Fitting a nanobody to Rap1a

A phenylalanine sits on a loop of the Rap1a immunity protein domain-containing protein from Sinorhizobium sp. GL28, offering its aromatic ring beside a patch of helices. This was the site for a 116-residue nanobody design. Everything said here about structures and affinity is a computed prediction, with no experimental measurement behind it.

The target sequence: MKSIILAASMLTTLPSISLAEFIDGNEIYKRCEGPNAVSVATYAMGVADTYDLLVRYEKTTPFFCIPLQVSARQLKDVMCRYLREHPENRQQGAAGLGAVAFREAWPCS

The starting nanobody: EVQLQASGGGLVQAGGSLRLSCAASRSLSSLLVTGWYRQAPGKQRELVASIFVDGGTKYPDSVKGRFAISRDNAENTVYLQMNSLKPEDTAVYYCNTLTFNLQEFWGQGTQVTVSS

Residues are numbered sequentially along each chain, not by an antibody scheme. At the start, that loop residue, target Phe63, lay against Val33 and Phe52 from the nanobody's first two binding loops, CDR1 and CDR2. In CDR3, binder Phe100 rested on target Gln92, Gly93, Gly96, Leu97 and Val100. Each round made substitutions in the template, meaning the best design so far, and was judged against it.

Round 1 changed lysine 58 to histidine and glutamine 103 to glutamate, and predicted affinity fell sharply. Binder Lys58, in CDR2, had leaned on target Thr61, and binder Gln103, in CDR3, on target Phe22. The variant had no reliable binding pose, so its contacts are unknown. A negative charge beside an aromatic ring may have been unwelcome, but either substitution could have been responsible.

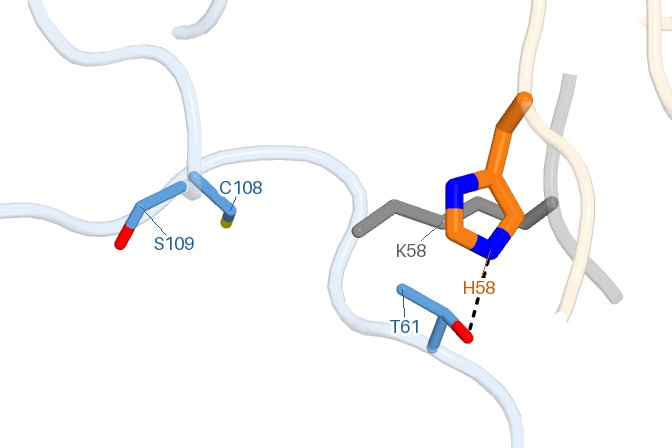
Lysine 58 to histidine with target Thr61, Cys108 and Ser109, showing the old side chain in gray, the new one in orange and the target residues in blue. Throughout, dashed lines are the polar contacts of just the one model drawn; some don't hold up in repeat predictions, and the text doesn't count them.

Round 2 took valine 33 to isoleucine and glutamine 103 to methionine. Predicted affinity rose by a wide margin. Both positions kept their partners, binder Ile33 against target Phe63 and binder Met103 against target Phe22. Elsewhere, binder Leu32 reached target Ala99, while binder Ser50 gained a hydrogen bond to target Thr61 and contact with target Phe63. Each substitution offered an aromatic ring more nonpolar surface, which plausibly improved the fit, though their shares cannot be separated. This design became the template.

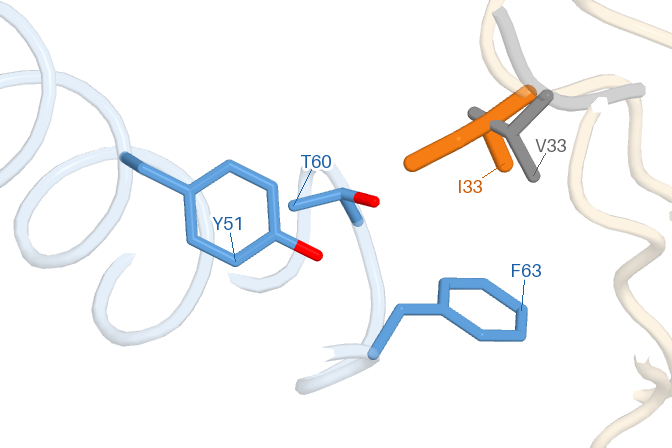
Valine 33 to isoleucine, with target Tyr51, Thr60 and Phe63.

With valine 53 to glutamate and phenylalanine 100 to glycine in round 3, predicted affinity fell steeply. Binder Val53 had only grazed target Val100, but binder Phe100 had covered the patch around target Gly96 and shared a backbone hydrogen bond with that glycine. Glycines leave room on a helix for a ring to lie close, and removing the ring probably left that space empty. No dependable pose emerged to test the idea.

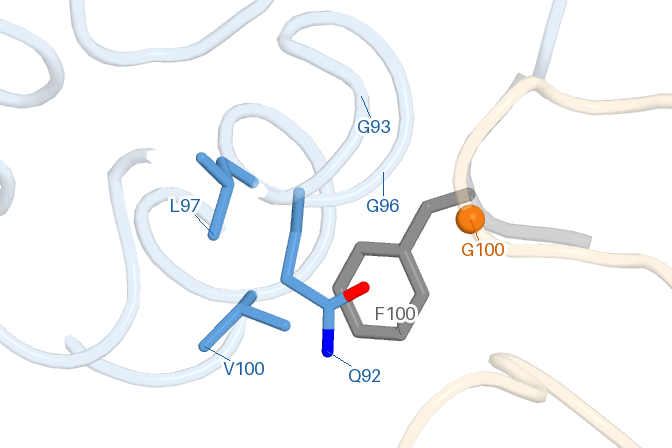
Phenylalanine 100 to glycine, overlaid on the template's pose, with target Gly93, Gly96 and Leu97.

Round 4 paired phenylalanine 52 to valine with phenylalanine 100 to histidine, and brought a large fall in predicted affinity. Binder Phe52 had spanned target Phe63, Val100 and Arg103, linking loop and helix. Valine has less reach, and histidine is a smaller, more polar ring for the patch around target Gly96. Both contacts may have suffered, although the variant could not be placed with confidence.

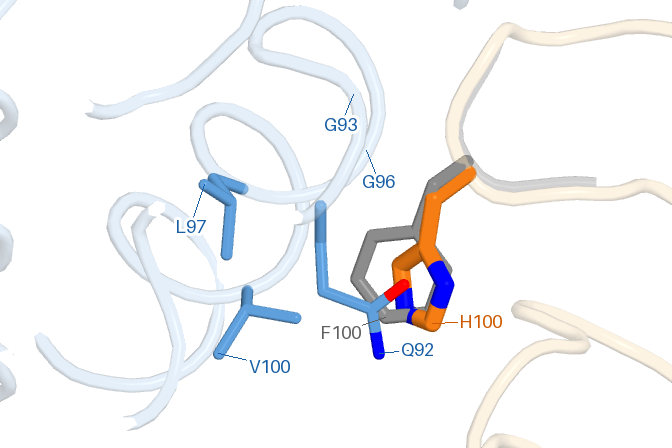
Phenylalanine 100 to histidine, overlaid on the template's pose, with target Gln92, Gly96 and Val100.

Isoleucine 33 to lysine and valine 53 to tryptophan followed in round 5. Predicted affinity fell far below the template's, and the binding geometry was uncertain. The lysine put a charge where binder Ile33 had met target Phe63, probably a costly place to shed water. The tryptophan added considerable bulk where binder Val53 had merely brushed target Val100.

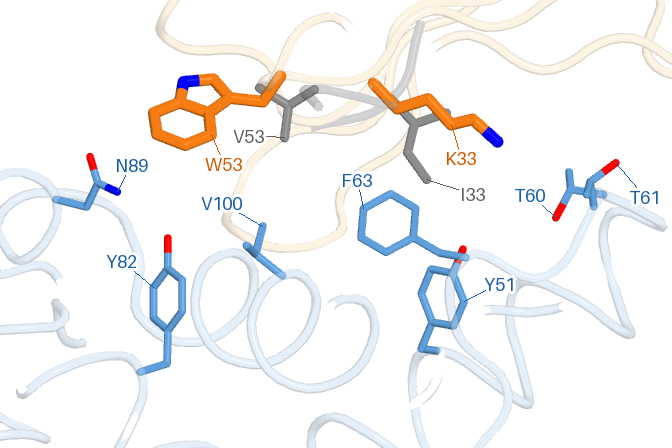
Isoleucine 33 to lysine and valine 53 to tryptophan, with target residues including Tyr51, Phe63 and Val100.

In round 6, phenylalanine 52 to lysine and phenylalanine 100 to tyrosine sent predicted affinity sharply down. With no trustworthy pose, the explanation rests on the old contacts. Binder Lys52 would have traded aromatic packing for a positive charge beside target Arg103. The hydroxyl of binder Tyr100 might also have lacked room against the helix, but tyrosine was never tried alone.

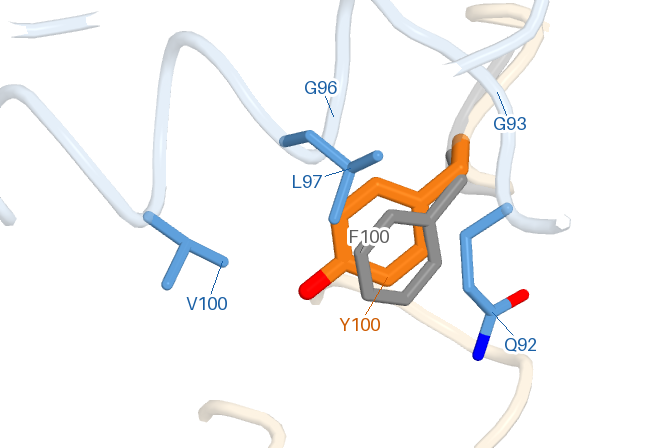
Phenylalanine 100 to tyrosine, overlaid on the template's pose, with target Gly93, Gly96 and Leu97.

Round 7 made two CDR2 substitutions, serine 50 to glycine and aspartate 54 to proline. The fall in predicted affinity was large. Binder Ser50 had hydrogen-bonded to target Thr61, and binder Asp54 had formed a salt bridge with target Arg103. Glycine has no hydroxyl, proline has no charge, and both can reshape a backbone, which may explain why no convincing complex appeared.

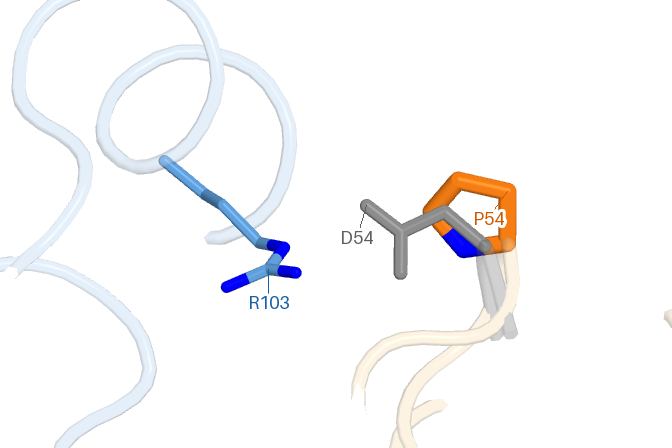
Aspartate 54 to proline, overlaid on the template's pose, with target Arg103.

Round 8 tried leucine 32 to phenylalanine with glycine 56 to leucine, and predicted affinity dropped heavily. Binder Leu32 had fitted against two small target residues, Gly96 and Ala99, while binder Gly56 had hardly met target Phe63 and Arg103. Both replacements were larger, so crowding is a reasonable guess, though their placement was unresolved.

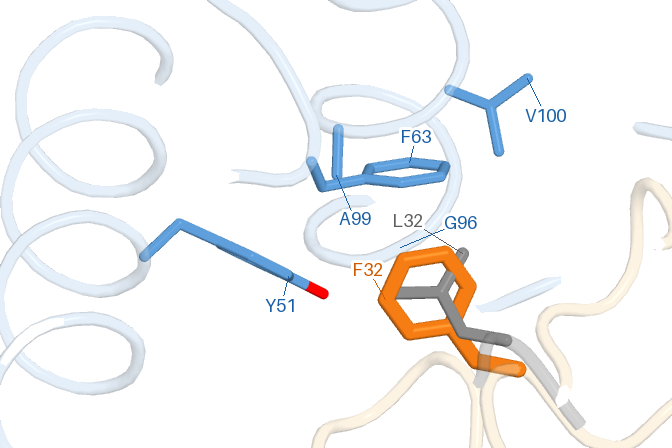
Leucine 32 to phenylalanine, with target Tyr51, Phe63, Gly96 and Ala99.

After glycine 56 to arginine and methionine 103 to aspartate in round 9, predicted affinity fell a long way. The pose was unreliable, but charge suggests two causes. Binder Arg56 would have approached the like-charged target Arg103, and binder Asp103 would have offered target Phe22 a short, charged side chain in place of a long, nonpolar one.

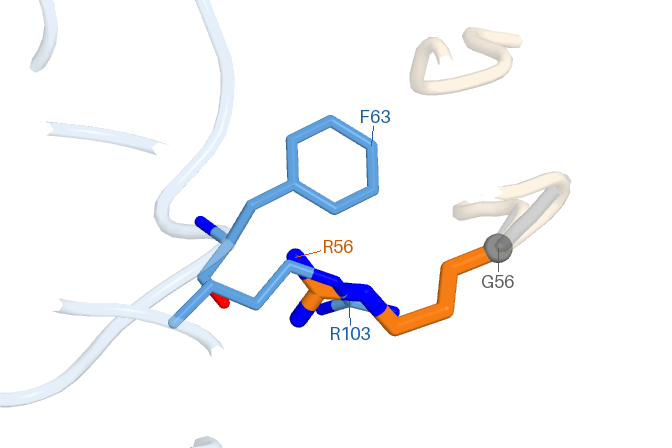
Glycine 56 to arginine, overlaid on the template's pose, with target Phe63 and Arg103.

Round 10 returned isoleucine 33 to valine and changed serine 50 to tyrosine. Predicted affinity fell steeply, leaving no clear binding mode. Valine had touched target Phe63 in the starting design, so it could be accommodated. That casts some suspicion on binder Tyr50, perhaps too large for the space serine had occupied beside target Thr61 and Phe63.

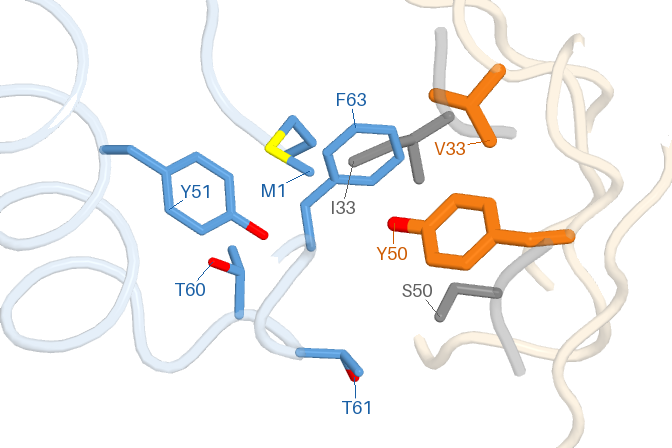
Serine 50 to tyrosine and isoleucine 33 to valine, with target Tyr51, Thr60, Thr61 and Phe63.

Round 11 combined aspartate 54 to glutamate with lysine 58 to glycine, and predicted affinity ended up far lower. Glutamate kept the negative charge, but its extra length may have misaligned the salt bridge to target Arg103. Glycine removed the side chain that, in this template, lay along target Thr61 and Phe63. The modelled complex was too uncertain to distinguish these possibilities.

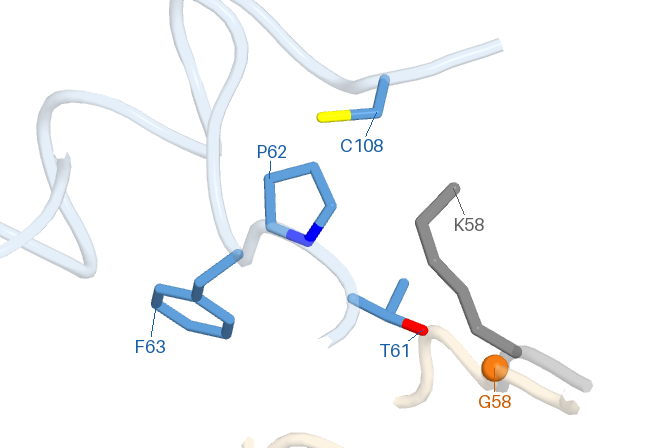
Lysine 58 to glycine, with target Thr61, Pro62 and Phe63.

Lysine 58 to histidine came back in round 12, alongside asparagine 101 to aspartate. Predicted affinity fell sharply, this time with contacts that could be read. Binder His58 still touched target Thr61 but no longer reached Phe63, while binder Asp101 stayed against target Phe22, now carrying a charge. Binder Leu32 lost target Ala99 and picked up Phe63. Hydrogen bonds also disappeared between binder Ser50 and target Thr61, and between binder Tyr37 and the backbone of target Lys59. Together, the substitutions seem to have loosened the hold on the target loop.

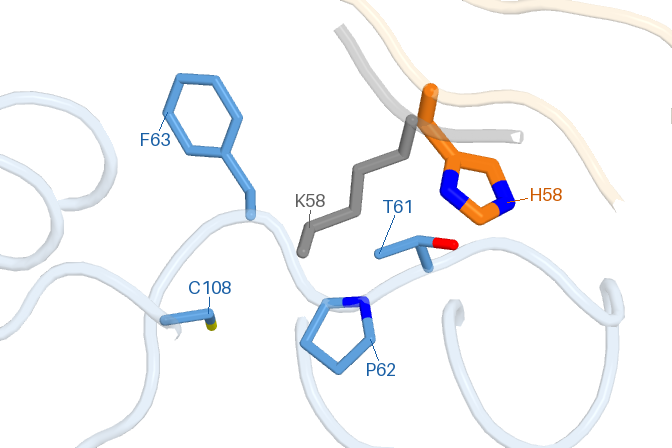
Lysine 58 to histidine, with target Thr61, Pro62 and Phe63.

Round 13 changed asparagine 96 to isoleucine and phenylalanine 100 to isoleucine, at a heavy cost in predicted affinity. Binder Asn96 had no lasting contact with the target, so any effect there may have come through the shape of CDR3. Binder Ile100 remained hydrophobic, but a branched side chain probably could not lie over target Gly93 and Gly96 as a flat ring had. No firm pose was found.

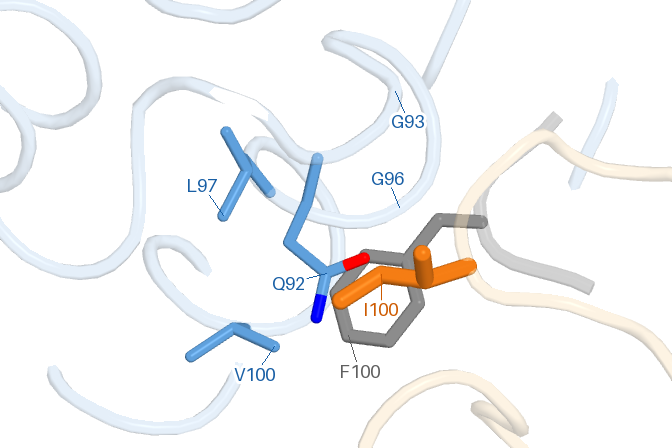
Phenylalanine 100 to isoleucine, overlaid on the template's pose, with target Gly93, Gly96 and Val100.

Round 14 introduced serine 29 to tyrosine and glutamate 104 to proline, and predicted affinity rose. In CDR1, binder Tyr29 kept the backbone hydrogen bond that serine had made to target Gln92. In CDR3, binder Glu104 had formed a salt bridge with target Lys59, whereas proline found no steady partner. Binder Tyr37 also lost its hydrogen bond to that lysine's backbone. These contacts do not explain the gain. Proline may have stiffened CDR3 or relieved repulsion from target Glu58, which had been close to binder Glu104 in the starting design. Both substitutions were carried into the template.

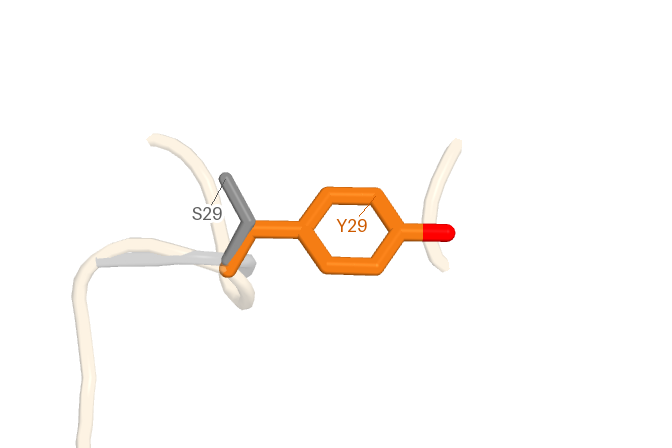
Serine 29 to tyrosine, with no target residue near enough to be drawn.

In round 15, lysine 58 to histidine was joined by leucine 102 to proline. Predicted affinity fell greatly, and the new contacts could not be established. Binder Leu102 had nestled against target Thr50 and Ala95, and proline may have both shortened that reach and bent CDR3. Histidine may again have missed target Phe63, although it was never tested by itself.

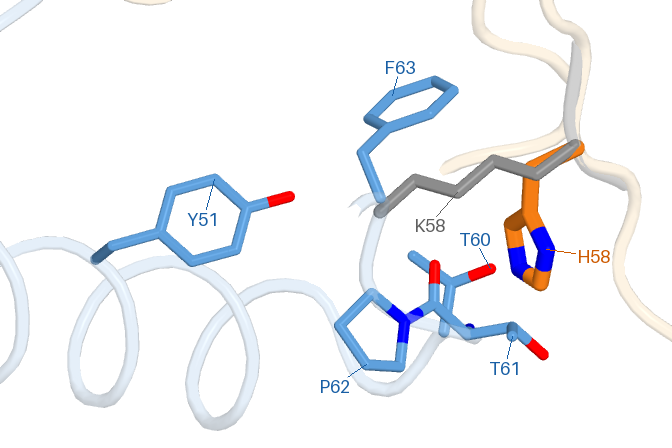
Lysine 58 to histidine, overlaid on the template's pose, with target Thr60, Thr61 and Phe63.

Round 16 took serine 30 to asparagine and glycine 56 to lysine, and predicted affinity fell. Both positions had scarcely touched the target before. Now binder Asn30 hydrogen-bonded to target Gln92, binder Lys56 lay against target Phe63 and Arg103, and binder Lys58 gained a hydrogen bond to target Thr60. In exchange, binder Tyr29 lost its bond to target Gln92, binder Ser50 left target Phe63, and binder Leu98 left target Leu54. Those losses, plus a positive charge beside target Arg103, may have outweighed the additions.

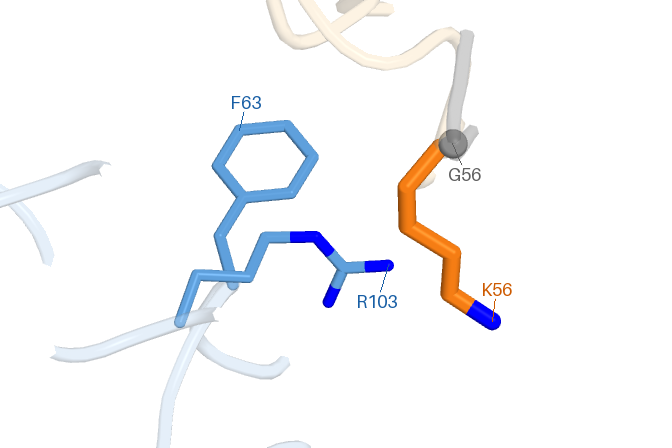
Glycine 56 to lysine, with target Phe63 and Arg103.

The best design overall came from round 14, with predicted affinity far above the start. It carried serine 29 to tyrosine, valine 33 to isoleucine, glutamine 103 to methionine and glutamate 104 to proline. Its interface was modelled with confidence and extended to the framework, where binder Tyr37 and Leu47 met target Glu58 and Thr60, respectively.

The final nanobody: EVQLQASGGGLVQAGGSLRLSCAASRSLYSLLITGWYRQAPGKQRELVASIFVDGGTKYPDSVKGRFAISRDNAENTVYLQMNSLKPEDTAVYYCNTLTFNLMPFWGQGTQVTVSS

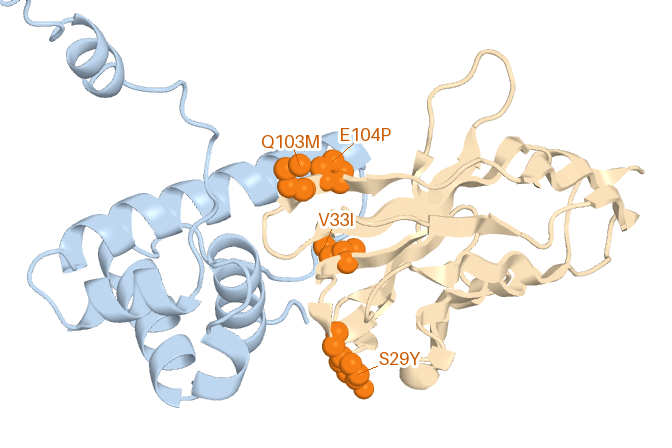
The final complex, with the target in pale blue, the binder in pale orange and the side chains that differ from the start as orange spheres.

Because substitutions always came in pairs, advice about single positions is inference. The predictions favored a closely fitted, largely nonpolar binder surface: Phe100 over target Gly93 and Gly96, Phe52 and Ile33 around target Phe63, Met103 on target Phe22, and Leu32 and Leu102 against the helices. Around this core they favored binder Asp54 paired with target Arg103, a small Ser50 and a long Lys58 beside the target loop, and the combination of Tyr29 and Pro104. They disfavored designs that replaced either of those binder phenylalanines, put charges at binder positions 33, 101 or 103, added bulk at 32, 50 or 56, or brought a positive side chain near target Arg103.